The target is the putative DLP12 prophage antitermination protein Q from Morganellaceae.

Target sequence: MYRDMQKILSHWGGWVVQGRVNIGWKSVSAGFENAVTYTSNNKLSCSDDDGMVIDGCVAKLRNVGMSQECDFIEDHYVKGISKRAIGRSSKLSESEVRKRMLLAESFILGCLEVLNKNS

Starting nanobody (VHH), numbered sequentially along the chain: EVQLVESGGGLVQPGGSLRLSCAASGFDFDYVAMSWVRQAPGKGLEWVATILAATGSAYYVDSVKGRFTISRDNAKKSLYLQMNSLRAEDTAVYYCARPRAVRIGGQTYLYFTHRGQGTLVTVSS

Backbone model:
Amino acid sequence: MYRDMQKILSHWGGWVVQGRVNIGWKSVSAGFENAVTYTSNNKLSCSDDDGMVIDGCVAKLRNVGMSQECDFIEDHYVKGISKRAIGRSSKLSESEVRKRMLLAESFILGCLEVLNKNS
Amino acid sequence: EVQLVESGGGLVQPGGSLRLSCAASGFDFDYVAMSWVRQAPGKGLEWVATILAATGSAYYVDSVKGRFTISRDNAKKSLYLQMNSLRAEDTAVYYCARPRAVRIGGQTYLYFTHRGQGTLVTVSS
Repeated sequence: MYRDMQKILSHWGGWVVQGRVNIGWKSVSAGFENAVTYTSNNKLSCSDDDGMVIDGCVAKLRNVGMSQECDFIEDHYVKGISKRAIGRSSKLSESEVRKRMLLAESFILGCLEVLNKNS
Repeated sequence: EVQLVESGGGLVQPGGSLRLSCAASGFDFDYVAMSWVRQAPGKGLEWVATILAATGSAYYVDSVKGRFTISRDNAKKSLYLQMNSLRAEDTAVYYCARPRAVRIGGQTYLYFTHRGQGTLVTVSS
């Protein structure tokens, strides 16, 4: 479970960096409110749909007072910055960065689990 | 209860610039990717740009890369599209929208659950 979150976030980070939607996004009808039941792939794939869902869950950290932890997640998984380097720039030990990232990762997992149960 | 209100459209000469705005309410704007889509007269919807919620990473259709910039202000719950070097083919009604991706036949499609009334951009000499 916990190792799965680090892998999920690593794939999300790669998806963000690739500047994806190089495939031709084609519009579908925009007139259907609630017409599409969201279905996510909980296996460690990162389609465009999965990437947008994960990104939204990461963003929720900022609403619950974990904005610095959100920055750590982005720095590490998107920008590839080591946890030690994050600690230096944030004036925290690597151990404290790891602890706060673990809390953030657990929060994101909870958000993803709620979305899957509501599908 | 979800509201998206676009503004900033108008008549502009080729080569000109416009900045579109979208005011969002009734949903957690900070947590969702947001998109601009457009509809030229007599045509279907065309995706223009998307901006992610957490990272702010932006993606564009090829025809507008280097000319358009999508941005967001989560404090104001607002989405923006800066359009530079406008061309006649950019003439369209522009909508902000909440995107969903759906996969059909190995292709990814945008699907929109909500959009505003749109704002008209006319590029004509």

All structures and outcomes here are computed predictions, and none has been tested in the lab.

## Round 1: Ser57 to Pro

The first swap is in the binder's CDR2. The starting design has no reliable placement on the target, so Ser57 has no contacts to speak of. Proline ranks worse, and serine stays. The placement is still uncertain, which leaves no structural basis for explaining the drop.

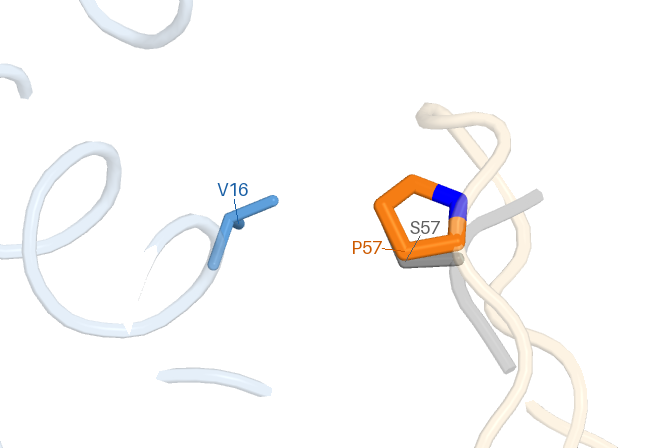
Ser57 to Pro near target Val16, with the old side chain in gray, the new one in orange and target residues in blue. Throughout, dashed lines are the polar contacts of just the one model drawn; only those that persist from model to model count as bonds in the text.

## Round 2: Leu110 to Ile

Leu110, in CDR3, likewise has no assignable partner. With isoleucine, computed binding is essentially unchanged, and the starting design remains the reference. Moving the branch point of this hydrophobic side chain does not settle where the nanobody sits.

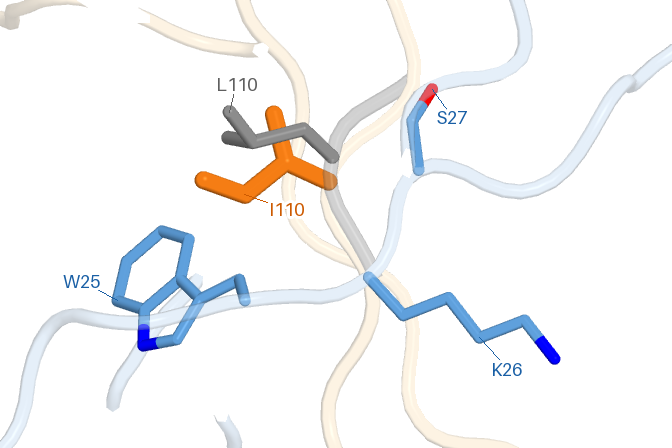
Leu110 to Ile, with target Trp25, Lys26 and Ser27.

## Round 3: Thr108 to Asp

This swap puts a negative charge in CDR3, replacing a threonine with no defined contacts. It is computed to be strongly favorable, and the Asp108 design becomes the reference.

The nanobody now has a credible placement. Asp108 rests against target Tyr38, forms a backbone-to-backbone hydrogen bond with it, and also hydrogen bonds to the backbone of target Ser40. The short polar side chain may help fix CDR3 against this target loop.

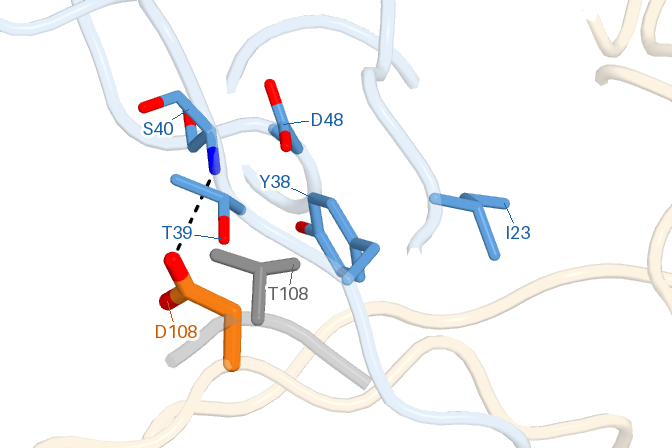
Thr108 to Asp, with target Tyr38, Thr39, Ser40 and Asp48.

## Round 4: Leu52 to Met

In the reference, CDR2 Leu52 nestles against target Trp15, Val16 and Asp55. Methionine is heavily disfavored by the calculation, so leucine stays. The complex loses its defined arrangement. Both residues are hydrophobic, which suggests that this patch needs leucine's compact, branched shape more than a long, flexible chain.

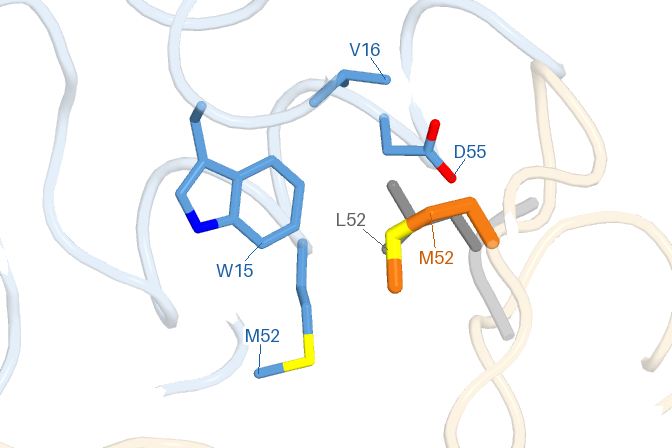
Binder Leu52 to Met, with target Trp15, Val16, Met52 and Asp55.

## Round 5: Asp108 to Val

Valine replaces the aspartate that lies against target Tyr38 and hydrogen bonds to the backbone there and at Ser40. Computed binding goes down sharply, and Asp108 is kept. The nanobody can no longer be placed reliably. Valine is beta-branched like the original threonine and has no polar group, and either feature might suit this site poorly.

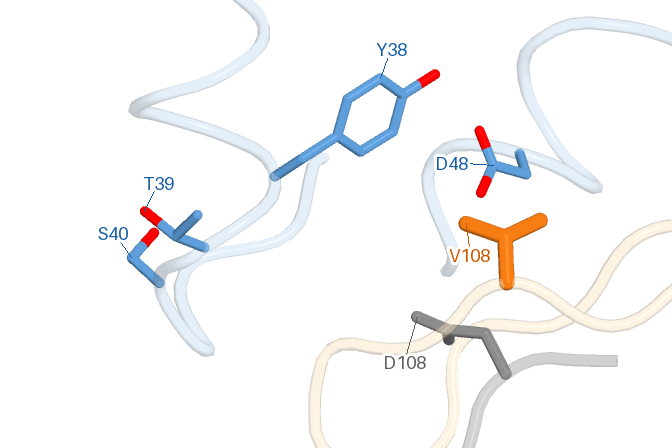
Asp108 to Val, with target Tyr38, Thr39, Ser40 and Asp48.

## Round 6: Gly56 to Tyr

The binder's Gly56, in CDR2, has no consistent contact with the target. Tyrosine outperforms it in silico and joins Asp108 in the reference.

The new ring only grazes target Arg62. Nearby, the backbone of binder Ala54 gains a hydrogen bond to that arginine, while binder Tyr31 loses contact with the target's Gly56. With so little direct contact, the benefit may come from replacing a flexible glycine and steadying CDR2.

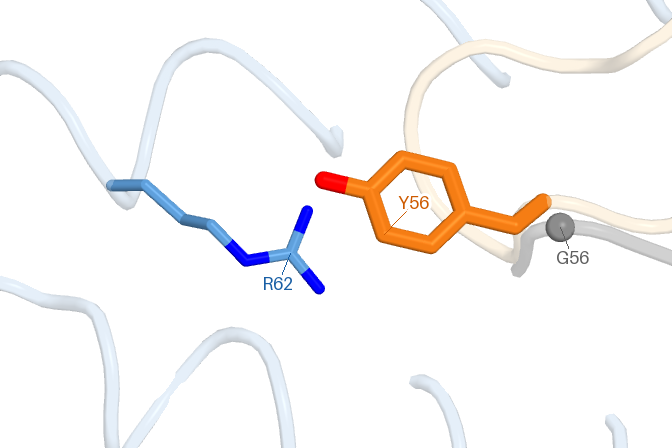
Binder Gly56 to Tyr, beside target Arg62.

## Round 7: Leu110 to Tyr

Leu110 makes no lasting target contact in the reference. Tyrosine ranks about level with it and is not carried forward.

Tyr110 does reach target Trp25 and Asp48, with a hydrogen bond to the latter. Binder Arg103 also meets target Ser47 and binder Asp108 meets target Asp48, while binder Thr55 leaves target Val16. The gains and the loss may offset each other, and extra contacts alone evidently do not ensure better predicted binding.

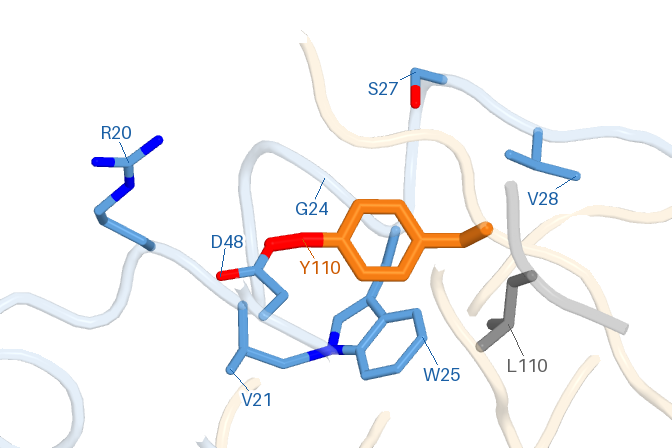
Leu110 to Tyr, with target residues including Arg20, Trp25 and Asp48.

## Round 8: Asp108 to Val, alongside Tyr56

Valine is now tried in the reference carrying Tyr56, where Asp108 leans on target Tyr38. The swap is computed to be unfavorable and is dropped. Val108 only brushes target Tyr38 and Asp49, although binder Tyr59 picks up target Val21. A looser fit against Tyr38 is a plausible cause.

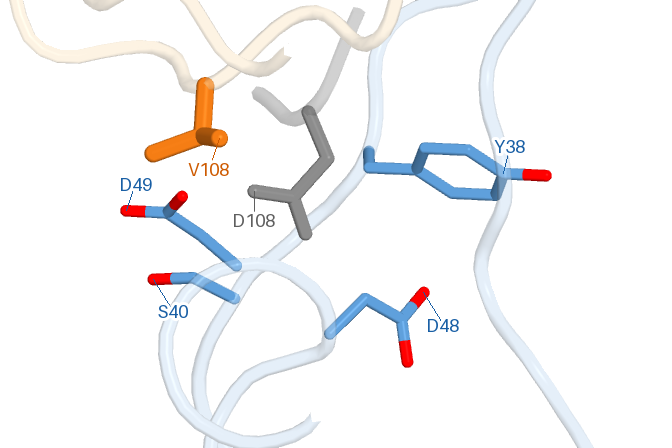
Asp108 to Val, with target Tyr38, Ser40, Asp48 and Asp49.

## Round 9: Ala33 to Phe

Ala33, in CDR1, sits against target Met52. Phenylalanine ranks far worse, and the reference is unchanged. No dependable binding arrangement remains. A methyl group already reaches the methionine, so there is probably no room for an aromatic ring.

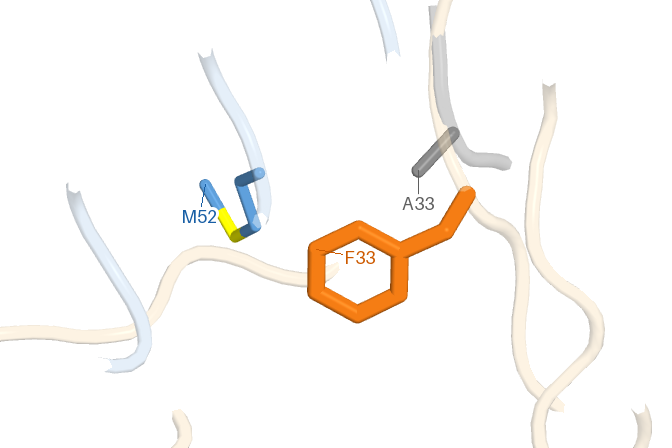
Ala33 to Phe, beside target Met52.

## Round 10: Ala101 to Arg

CDR3 Ala101 touches target Asp48 and Asp49, and its backbone hydrogen bonds to Asp49. Arginine brings a positive charge to this acidic stretch. The calculation strongly disfavors it, so alanine stays.

Arg101 lies against target Asp50 instead. Binder Arg100 loses its salt bridge to target Asp49, and binder Gln107 loses target Thr37. New contacts from binder Ala53 to target Arg62 and binder Tyr59 to target Arg20 do not compensate. The long side chain likely displaces a closely fitted CDR3, despite its complementary charge.

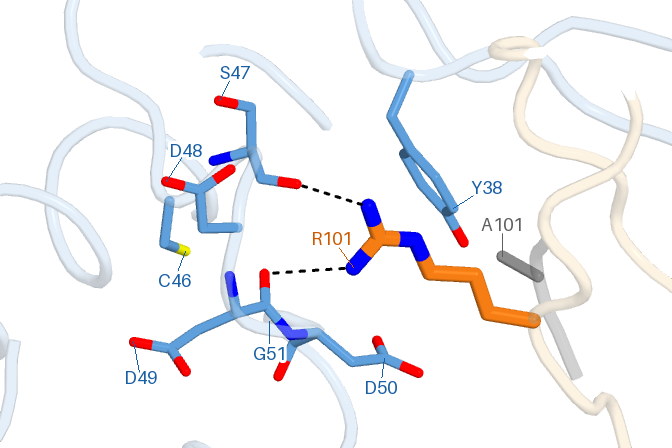
Ala101 to Arg, with target Tyr38 and the stretch from Cys46 to Gly51.

## Round 11: Tyr56 to Leu

Leucine replaces the CDR2 tyrosine that lightly touches target Arg62. Computed binding holds about steady, and Tyr56 remains in the reference.

Leu56 has no persistent target contact. Binder Ala54 loses its hydrogen bond to target Arg62, while binder Thr55 gains one to target Asp55. Neither the ring nor that Arg62 bond seems essential, which fits the idea that the earlier gain comes from replacing glycine.

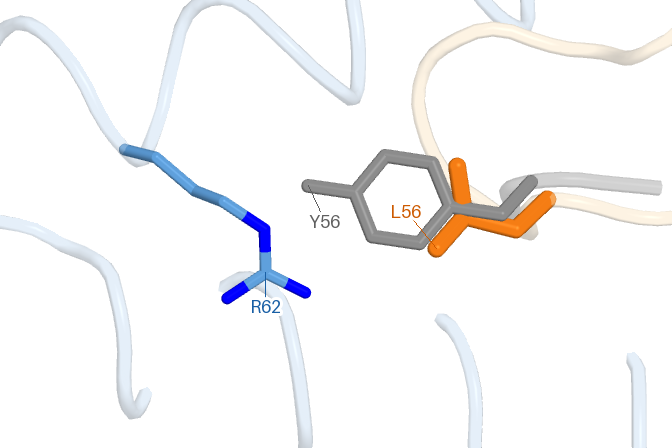
Tyr56 to Leu, beside target Arg62.

## Round 12: Asp108 to Leu

Asp108, resting on target Tyr38, gives way to a nonpolar residue of similar shape. Leucine underperforms in silico and is not kept.

Leu108 contacts target Asp50 instead. Binder Arg100 loses its salt bridge to target Asp49, and binder Ala101 loses both its packing against target Asp48 and its hydrogen bond to Asp49. Binder Leu110 and Phe112 gain target Met52 and Trp25, respectively. CDR3 appears to shift, at the expense of its fit to the acidic stretch.

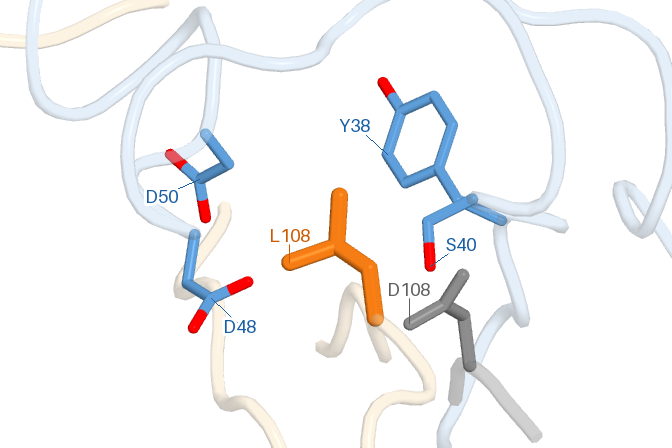
Asp108 to Leu, with target Tyr38, Ser40, Asp48 and Asp50.

## Round 13: Val102 to Gly

Val102 is in CDR3 but has no regular partner on the target. Removing its side chain is computed to be neutral, and the reference keeps valine.

Glycine finds no partner either. Binder Ala53 gains a backbone hydrogen bond to target Arg62, and binder Ala101 loses its own to target Asp49. The valine side chain seems to contribute little to the interface.

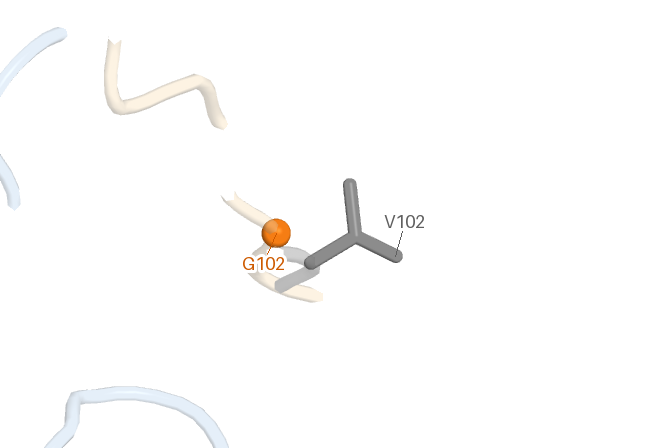
Val102 to Gly, with no target residue near enough to be shown.

## Round 14: Asp108 to Thr

This swap restores the starting residue where Asp108 meets target Tyr38, leaving Tyr56 in place. It ranks worse, so aspartate stays.

Thr108 makes only glancing contact with target Thr37 and Tyr38. Since threonine, valine and leucine all fall short, neither a hydroxyl nor a similar shape appears sufficient. The carboxylate probably matters, although no salt bridge is seen that would explain why.

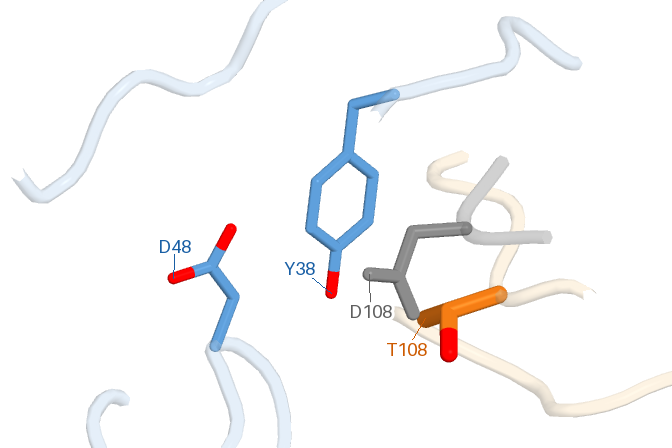
Asp108 to Thr, with target Tyr38 and Asp48.

## Round 15: Tyr31 to Arg

CDR1 Tyr31 lies along a target helix, touching Ala59, Lys60 and Asn63 and hydrogen bonding to Asn63. With arginine, computed binding goes down, and tyrosine is retained.

Arg31 contacts target Gly56 and Lys60 but not Ala59 or Asn63. Binder Asp28 gains a salt bridge to target Lys60, and binder Ala53 a backbone hydrogen bond to target Arg62. These apparently cannot replace the ring's broad packing and the bond to Asn63.

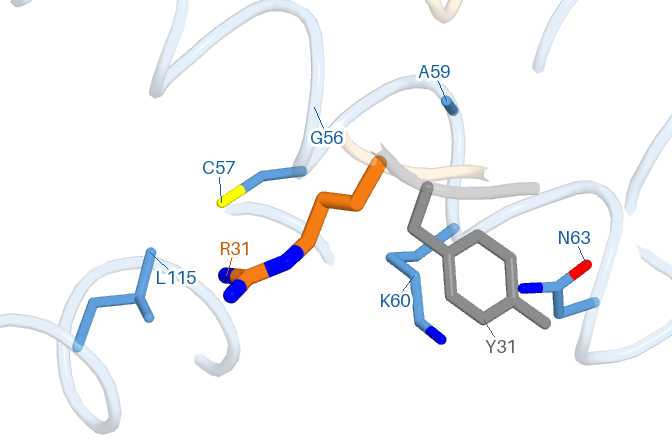
Tyr31 to Arg, with target residues including Gly56, Ala59, Lys60 and Asn63.

## Round 16: Leu110 to Trp

Leu110, still without a stable target contact, is exchanged for the largest aromatic residue. Tryptophan is favored by the calculation and enters the reference alongside Tyr56 and Asp108.

Trp110 fits against target Trp25, Asp48 and Met52 and hydrogen bonds to Asp48. As with Tyr110, binder Arg103 and Asp108 gain target Ser47 and Asp48, respectively. Binder Ala53 gains a backbone hydrogen bond to target Arg62, while binder Ala101 loses its bond to target Asp49. Tyrosine does not reach Met52, so the indole's wider span may be what sets it apart.

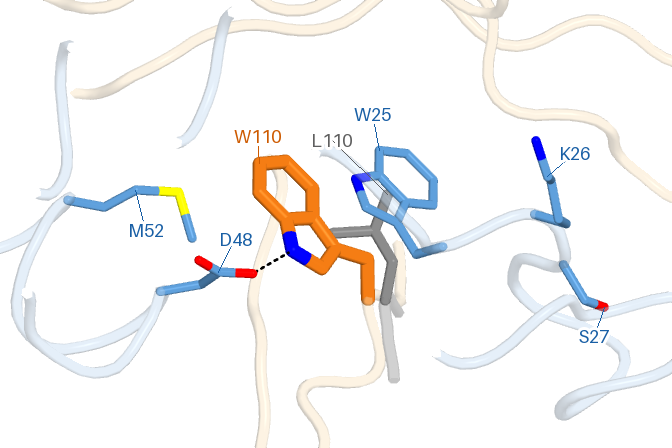
Leu110 to Trp, with target Trp25, Lys26, Ser27, Asp48 and Met52.

## Round 17: Trp110 to Phe

A smaller ring replaces the indole that spans target Trp25, Asp48 and Met52. Phenylalanine underperforms by a wide margin in silico, and Trp110 stays.

Phe110 merely skims target Trp25. Binder Asp108 also loses target Asp48, and binder Tyr109 loses target Thr37. An aromatic ring alone seems insufficient, as phenylalanine has neither tryptophan's reach nor its hydrogen bond donor.

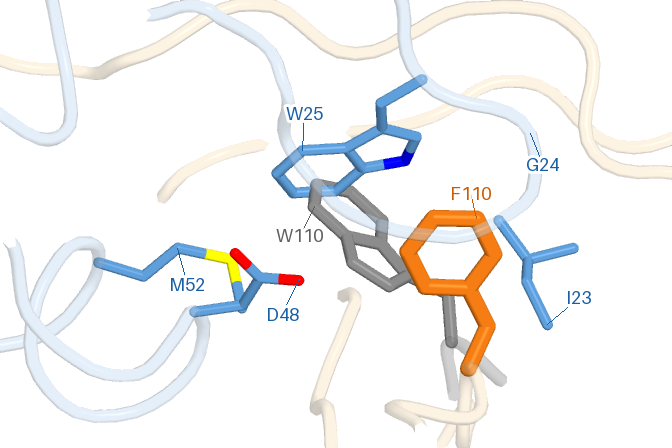
Trp110 to Phe, with target Ile23, Gly24, Trp25, Asp48 and Met52.

## Round 18: Thr55 to Lys

CDR2 Thr55 is in contact with target Trp12, Val16 and Glu74. Lysine ranks about the same and is not adopted. Lys55 keeps Glu74 and forms a salt bridge with target Asp71, but gives up Trp12 and Val16. The charge pair probably just balances the lost hydrophobic packing.

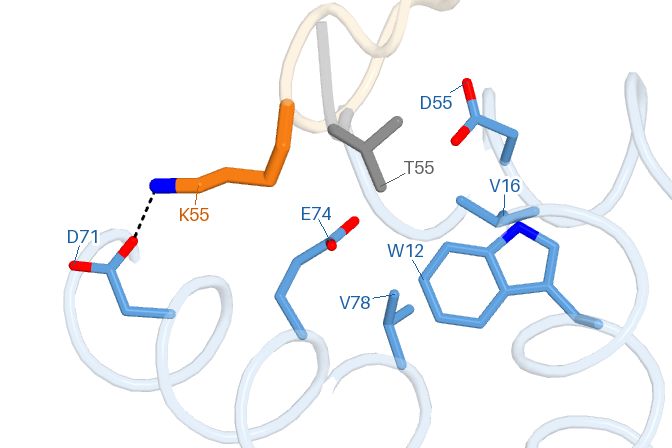
Thr55 to Lys, with target residues including Trp12, Val16, Asp71 and Glu74.

## The resulting design and the target's preferences

The best design carries Gly56 to Tyr, Thr108 to Asp and Leu110 to Trp. It ranks far better than the start, and its interface is predicted with moderate confidence.

Final sequence: EVQLVESGGGLVQPGGSLRLSCAASGFDFDYVAMSWVRQAPGKGLEWVATILAATYSAYYVDSVKGRFTISRDNAKKSLYLQMNSLRAEDTAVYYCARPRAVRIGGQDYWYFTHRGQGTLVTVSS

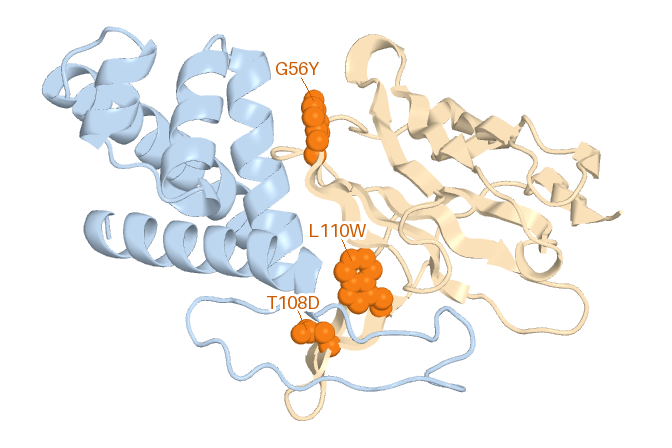
The final complex, with the target in pale blue, the binder in pale orange and the side chains that differ from the start as orange spheres.

In CDR3, the predictions favor aspartate at 108 over threonine, valine or leucine, even though it ends up near the like charge of target Asp48. At 110 they favor tryptophan, which can bridge target Trp25 and Met52 while hydrogen bonding to Asp48. Binder Trp47 and Phe112 also meet Trp25, and binder Pro99 meets Met52, although these positions are untested.

Along the target's helices, the predictions favor tyrosine at binder position 31 and a branched leucine at 52. The backbones of binder Ala53 and Ala54 hydrogen bond to target Asp55 and Arg62, and binder Tyr59 bonds to the backbone of target Val16. There is some latitude nearby: tyrosine and leucine do about equally well at 56, as do threonine and lysine at 55.

The calculations argue against bulky replacements for the closely fitted binder Ala33 and Ala101, a return to glycine at 56, methionine at 52 and phenylalanine at 110. Adding positive charge at 31, 55 or 101 brings no predicted gain, so preserving the close fit appears more useful than adding charge pairs.